The target was a glycosyltransferase 2-like domain-containing protein from Methanocorpusculaceae.

Target sequence: MREPDYVDECYADKDLSLLKKLTLVIPTYNRNYYLSRCLWYHAHFPFGEIIVADSSPEEKKVVNQETVAKVREMFGANVRYLAYEPETAKYGGDIYKKWRGALLLVKTQYSLFCTDREFEMPVAL

Its site comprised a helix bearing Y96, W99, R100, L103 and L104, a strand running from Y110 to F113, and nearby loops. An 82-residue minibinder met this surface with its first and third helices and a C-terminal loop.

Starting binder sequence: SDLEEKLFVALLAAQNSDDDDEYEKLVKKAQKKFDEFKEYIEKEASDDDDEEIKYVFKFFKSRLEALEGGNSTFIFKNPRNQ

Folding the sequences together gives this model.
């Protein structure tokens, strides 16, 4: 399957109303640069909520919280920041707690999980 | 639960696979883990009113179905309905 790099149809006014029913969940770990790019991109769109689920080392969480604050200020984006225990090298246990916790806090009709390296194309929604 | 974590890891591994043959094997492994989780819930459901595990079950089911269809994008409908 191949997604186009972008399609302007999904950014048309009449298609964007569906994003209000969608929460975008971005689990992130130790990737300040990628999270920043991901947030700045998605903040242009009227998602019902963006949840950042951050299990980075504590010093990196400070940077990520600053990024969230800037995105809220610049775009008025509805971003919720959730802090989780820093991930270890161990399997998916810590990662799963982050995903499960974020999933259970979704208040909108729909949710979509994406990584901080992936830019979700609204046309796929 | 330990089954939830193992299933999550299996699904994540399949989602992150770059190779078609590896992807197919990982999806089959995730399917086996999902079947184990389903059996566990079916045996324990009569004793458990945990709405969280029912929600997580539907999430895993939907995610596995998306992976079996080869879809990289997965939109999950919240069963709790606004």
């Amino acid at each position: 399957m191949r997604e186009p790099d972008y399609v302007d149809e999904c950014y048309a006014d009449k298609d964007l109303s569906l994003l209000k029913k969608l929460t975008l969940v971005i689990p992130t770990y130790n990737r300040n640069y990628y999270l920043s790019r991901c947030l700045w991109y998605h903040a242009h769109f009227p998602f019902g909520e963006i949840i950042v689920a951050d299990s980075s080392p504590e010093e990196k969480k400070v940077v990520n919280q600053e990024t969230v604050a800037k995105v809220r200020e610049m775009f008025g984006a509805n971003v919720r920041y959730l802090a989780y225990e820093p991930e270890t090298a161990k399997y998916g246990g810590d990662i799963y707690k982050k995903w499960r916790g974020a999933l259970l806090l979704v208040k909108t009709q729909y949710s979509l999980f994406c990584t901080d390296r992936e830019f979700e194309m609204p046309v796929a929604l | 639960s330990d089954l939830e974590e193992k299933l999550f890891v299996a699904l994540l591994a399949a989602q992150n696979s770059d190779d078609d043959d590896e992807y197919e094997k990982l999806v089959k492994k995730a399917q086996k883990k999902f079947d184990e989780f389903k059996e566990y819930i079916e045996k324990e459901a009569s004793d458990d009113d945990d709405e969280e595990i029912k929600y997580v079950f539907k999430f895993f089911k939907s995610r596995l179905e998306a992976l079996e269809g080869g879809n990289s994008t997965f939109i999950f409908k919240n069963p709790r309905n606004q």

All structures were predicted, and all outcomes were calculated from them rather than measured. Each variant carried binder edits made on the best design so far and was compared with it.

## Variant 1: E4L/V56I/F74L

Binder E4, in helix 1, hydrogen-bonded to target Y96 and formed a salt bridge with target R100. Binder V56, in helix 3, lay against that arginine, while loop residue F74 grazed the target strand. The variant underperformed in silico. L4 still touched the tyrosine but lost both polar interactions, a likely cause, since I56 and L74 kept their predecessors' contacts.

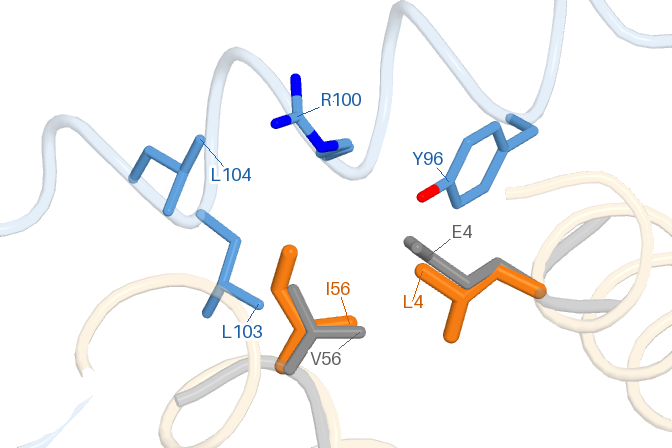
V56I and E4L are shown near target Y96 and R100, with old side chains gray, new ones orange and target residues blue. Dashes in these pictures mark polar contacts in a single prediction; only those that persist from model to model count as bonds in the text.

## Variant 2: F8W/F59L/G70A

Binder F8 rested on target I95, Y96 and W99, and binder F59 on target L103 and F113; loop residue G70 had no stable partner. Predicted affinity was far lower. The model could not place the binder reliably, possibly because two helical packing residues were resized at once.

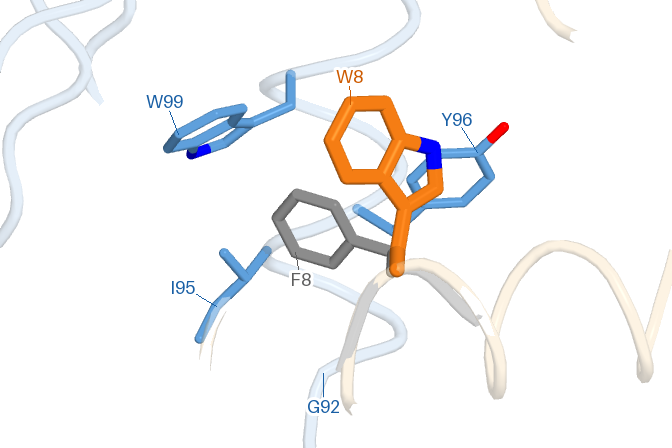
F8W is overlaid on the earlier design's pose, beside target I95, Y96 and W99.

## Variant 3: Y55H

In helix 3, binder Y55 lay against target L103 and L104 and hydrogen-bonded to the L103 backbone. Predicted affinity was essentially unchanged, and the edit was not kept. Histidine touched both leucines without the hydrogen bond, suggesting that ring packing mattered more here.

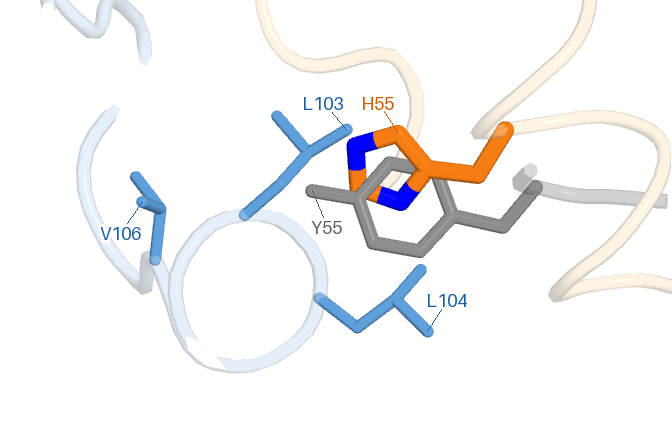
Y55H is shown with target L103, L104 and V106.

## Variant 4: E52W/T73W/K77Q

Binder E52, in helix 3, formed a salt bridge with target R100 and touched target L104. In the binder loop, T73 skimmed target L112 and E120, and K77 met target Y110. The calculation strongly disfavored the variant. No dependable complex emerged; lost charge pairing or the bulk of two tryptophans may have contributed.

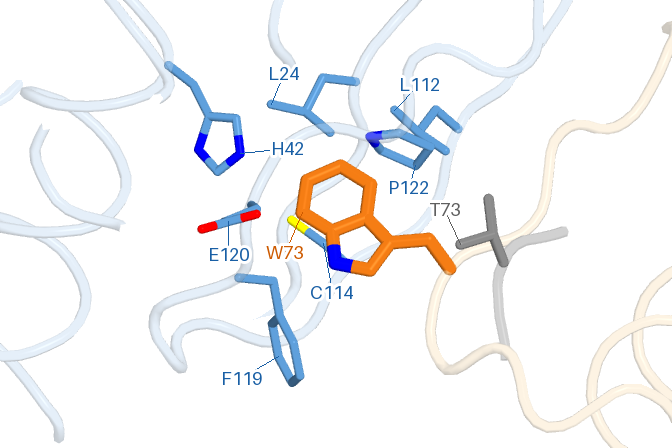
T73W is shown among target residues including L112, F119 and E120.

## Variant 5: F76W

Binder loop residue F76 touched target L103 and shared a backbone hydrogen bond with target S111. The edit was expected to hurt binding. Tryptophan kept both interactions, but binder R63 lost contact with target W99, hinting that the larger ring disturbed its surroundings.

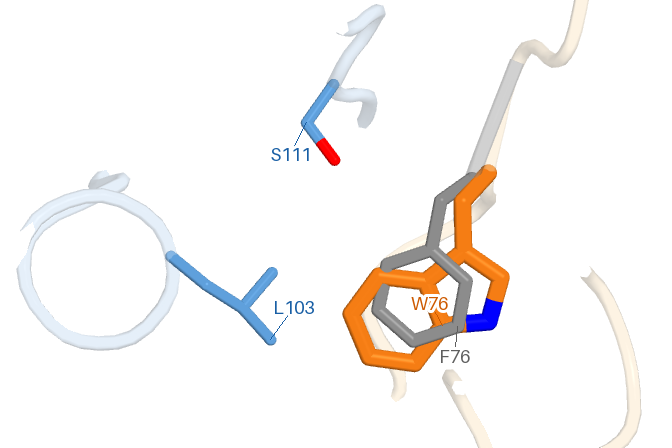
F76W is shown beside target L103 and S111.

## Variant 6: L12F/Y55F/F59K

Binder L12 had no consistent contact, whereas binder Y55 and F59 together covered target L103, L104 and F113. By the model, the variant was much less likely to bind. Its placement was uncertain. Putting a charged lysine against hydrophobic residues was a plausible cause, though not an isolated one.

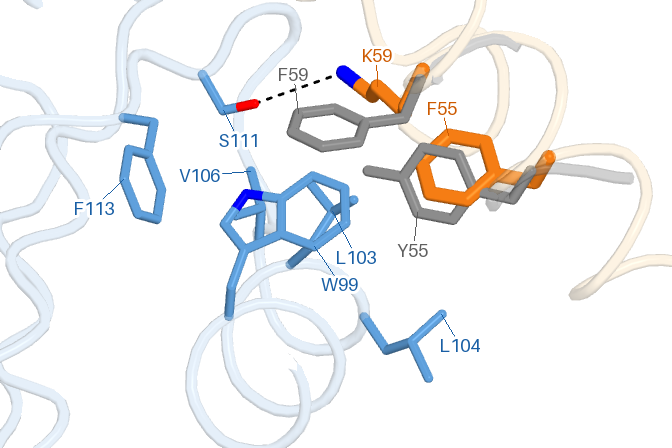
F59K and Y55F are shown with target W99, L103, L104 and F113.

## Variant 7: F60D/S72D/F76M

Binder F60, in helix 3, touched target Y96. In the binder loop, S72 lacked a regular partner and F76 engaged target L103 and S111. The variant underperformed severely in silico and had no well-defined binding mode. An aspartate facing the target's aromatic surface may have been costly, as may the loss of two rings.

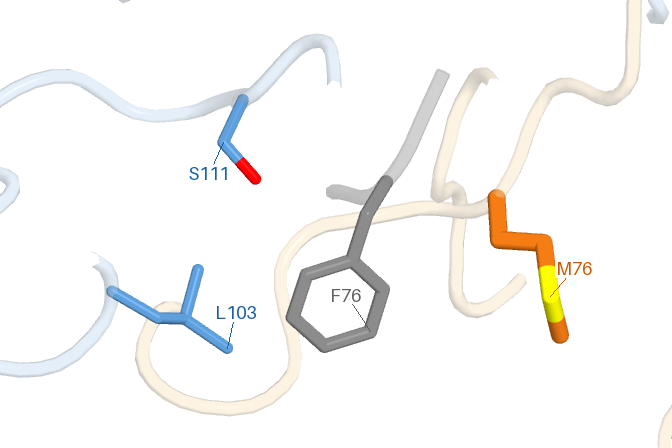
F76M is shown near target L103 and S111.

## Variant 8: E4I/R63A/R80H

Binder E4 engaged target Y96 and R100, binder R63 leaned on target W99, and binder R80 grazed target L104. Predicted affinity fell sharply. With no reliable structure, the cause was unclear, although removing the glutamate's polar interactions echoed variant 1.

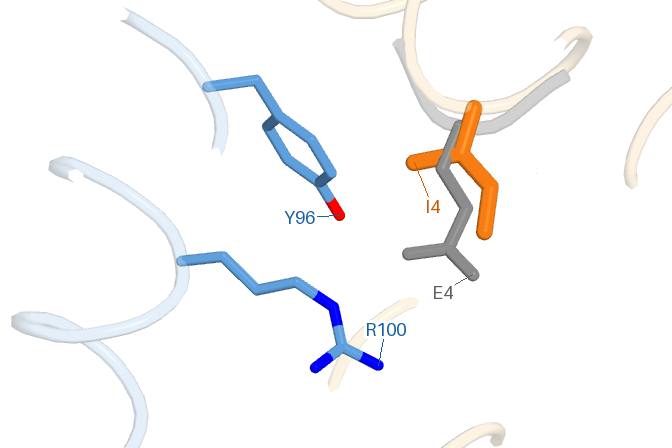
E4I is overlaid on the earlier design's pose, beside target Y96 and R100.

## Variant 9: E52G

This edit removed the binder side chain that paired with target R100 and lay on target L104. It was disfavored by the calculation. Glycine scarcely reached either residue, so the lost salt bridge and packing probably mattered; it may also have loosened helix 3.

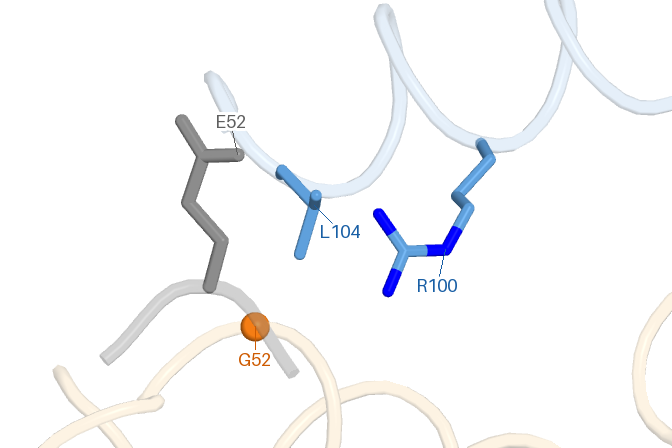
E52G is shown with target R100 and L104.

## Variant 10: F8V

In helix 1, binder F8 spanned target I95, Y96 and W99. With valine, predicted affinity was lower. Those contacts persisted, but binder E5 gained bonds to the target backbone while binder E4 lost its hydrogen bond, E52 its salt bridge and F60 its packing. The smaller side chain apparently let the binder shift.

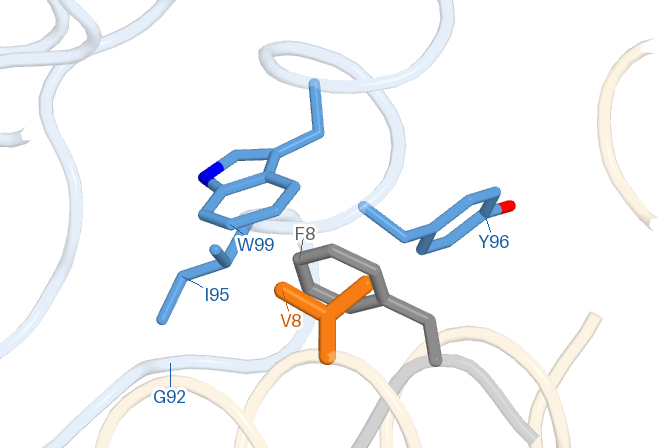
F8V is shown against target I95, Y96 and W99.

## Variant 11: E5M/E52S/F74W

Binder E5 touched target Y96, binder E52 paired with target R100, and binder F74 brushed the target strand. The model rated this variant less likely to bind. M5 met target G93 and Y96, and W74 stayed marginal. S52 touched target L104 but lacked the salt bridge, a plausible cost given variant 9. Binder Y55 also lost its hydrogen bond.

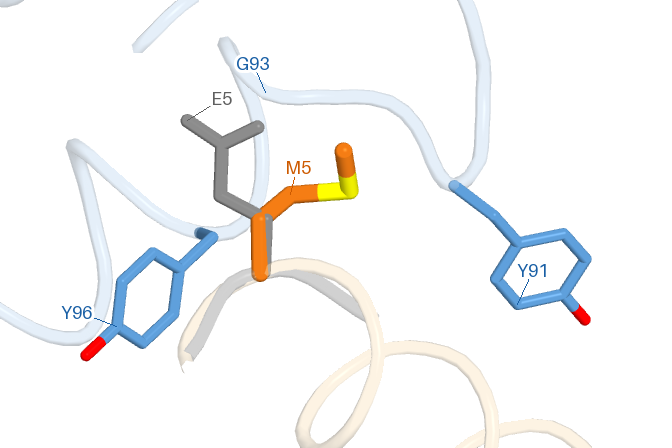
E5M is shown with target Y91, G93 and Y96.

## Variant 12: V9L/K77E/N81V

Binder V9, in helix 1, hardly reached target Y91 and G92. In the binder loop, K77 lay on target Y110 and N81 had no lasting contact. The variant outperformed the starting design in silico, and all three edits were carried forward. L9 packed against target Y91, V81 reached target Q109, and E77 stayed on target Y110. Binder E5 also gained a hydrogen bond to the target G93 backbone. Added nonpolar packing may have helped, but no edit was tested alone.

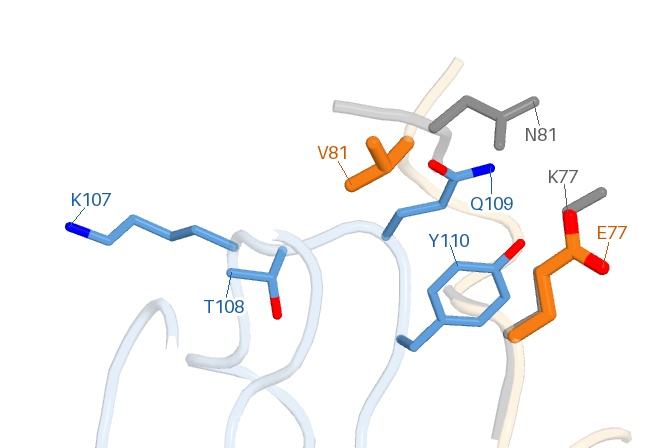
N81V and K77E are shown near target Q109 and Y110.

## Variant 13: E5M/A13E/F76W

Binder E5 now engaged target G93 and Y96, binder A13 had no stable contact, and binder F76 bonded to the target S111 backbone. The combination was expected to hurt binding greatly. M5 traded its hydrogen bond for packing, E13 remained unengaged and W76 touched target L103. Binder V56 and R63 lost their contacts with the target helix, perhaps reflecting tryptophan's bulk again, though the size of the drop was unexplained.

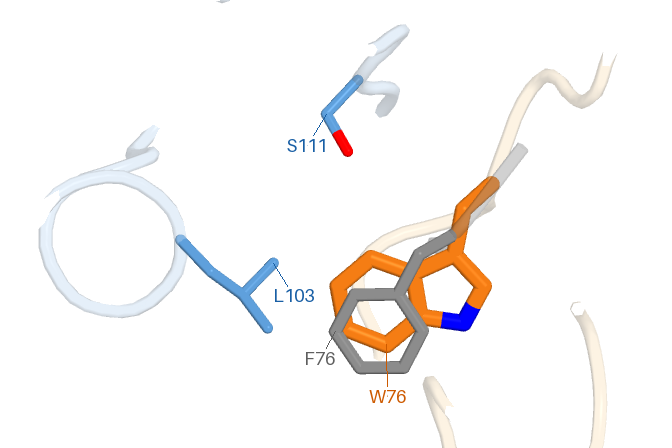
F76W is shown with target L103 and S111.

## Variant 14: E5M/F59Y/F60L

Binder E5 and F60 both touched target Y96, with E5 also bonded to target G93, while binder F59 covered target L103 and F113. The calculation favored this variant, which became the best design so far. M5 kept only the tyrosine contact, Y59 retained both partners, and L60 had no consistent one. Binder E4 gained packing against target R100, and binder L9 against target G92. The helices may have seated better, but the contacts singled out no edit.

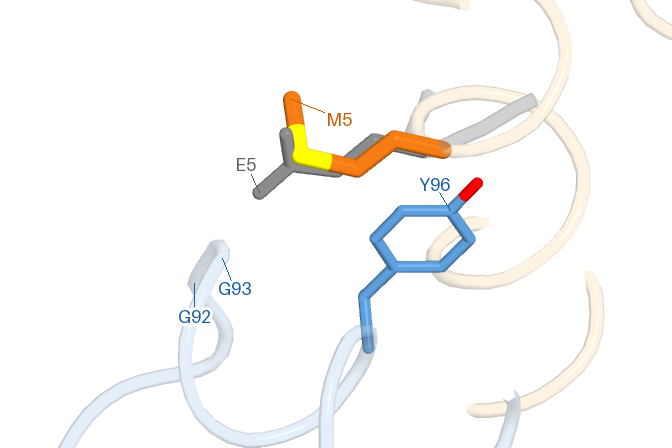
E5M is shown beside target G92, G93 and Y96.

## Variant 15: F76W

Binder F76, still bonded to the target S111 backbone, was edited alone in the updated design. Predicted affinity dropped. W76 kept that bond and touched target L103, but binder Y55 lost its hydrogen bond to that leucine, and binder R63 left target W99. As in variant 5, the larger ring seemed to unsettle helix 3.

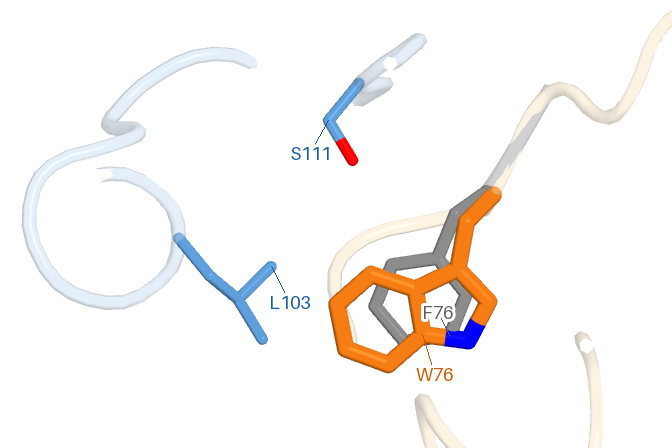
F76W is shown next to target L103 and S111.

## Variant 16: R63F

Binder R63, in helix 3, rested against target W99. By the model, the variant was more likely to bind, and the edit was kept. F63 itself made no persistent target contact, yet binder V56, Y59 and L60 all gained contact with target W99. Replacing the long, charged arginine probably let these neighbors close around the indole ring.

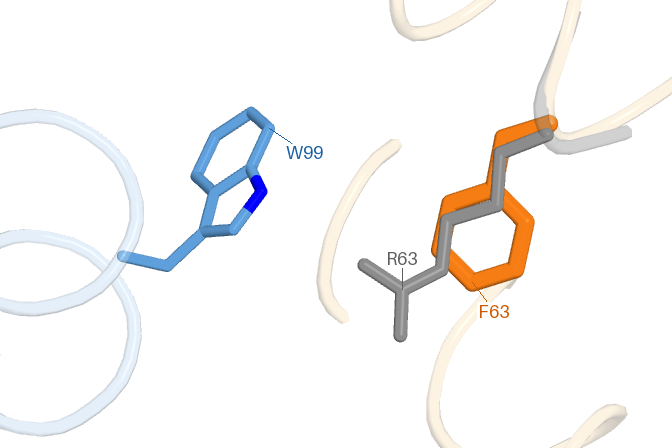
R63F is shown with target W99.

## Variant 17: E4Q/T73R/R80H

Binder E4 hydrogen-bonded to target Y96 and paired with target R100, while binder loop residues T73 and R80 only skimmed the target. The variant was strongly disfavored by the calculation. Q4 kept the tyrosine interactions but lost the arginine, R73 formed salt bridges with target E118 and E120, and H80 had no stable partner. The new bridges apparently could not offset the lost charge at position 4, although the edits were not separated.

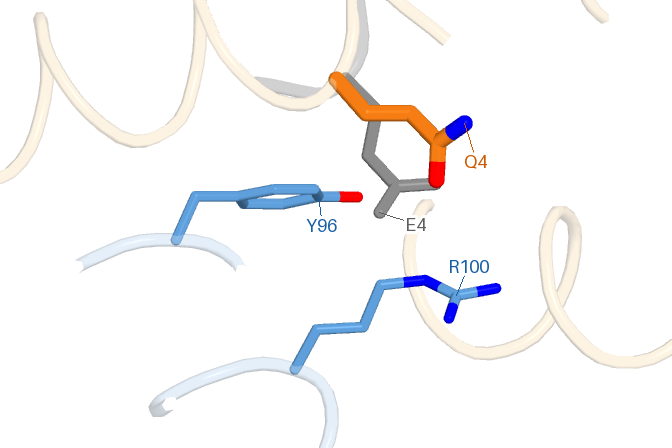
E4Q is shown beside target Y96 and R100.

## The resulting design

Variant 16 was the best overall. It carried E5M/V9L/F59Y/F60L/R63F/K77E/N81V, and its predicted affinity was far higher than that of the starting design.

Final binder sequence: SDLEMKLFLALLAAQNSDDDDEYEKLVKKAQKKFDEFKEYIEKEASDDDDEEIKYVFKYLKSFLEALEGGNSTFIFENPRVQ

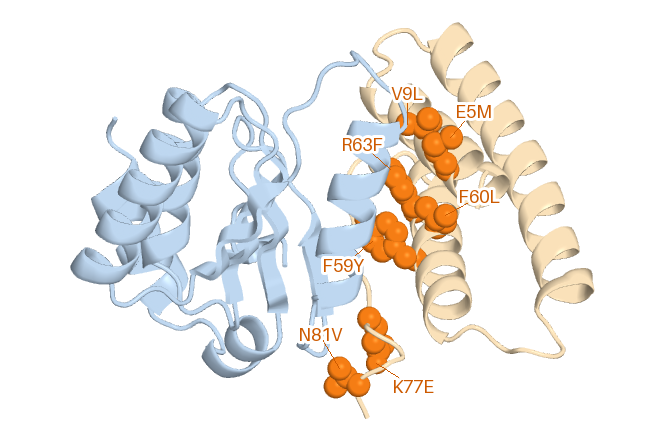
The final complex is shown with the target pale blue, the binder pale orange and side chains that differ from the start as orange spheres.

The predictions favored a hydrophobic face against the target helix, with glutamates at binder positions 4 and 52 pairing with target R100. That face used phenylalanine at binder position 8 against target I95, Y96 and W99, rings at binder positions 55 and 59 over target L103, and aliphatic side chains at binder positions 56 and 60 on target W99. Phenylalanine was preferred to arginine at binder position 63, apparently indirectly.

In the binder loop, F76 and N78 hydrogen-bonded to the target backbone in and just before the strand, while I75 and E77 lay on target Y110. Nonpolar residues at binder positions 5, 9 and 81 were favored only as parts of combined edits.

The calculation disfavored shrinking binder F8 to valine, enlarging binder F76 to tryptophan, and every variant that lacked the glutamate at position 4 or 52. Charge at binder positions 59 or 60 also appeared best avoided, though that evidence came only from combinations.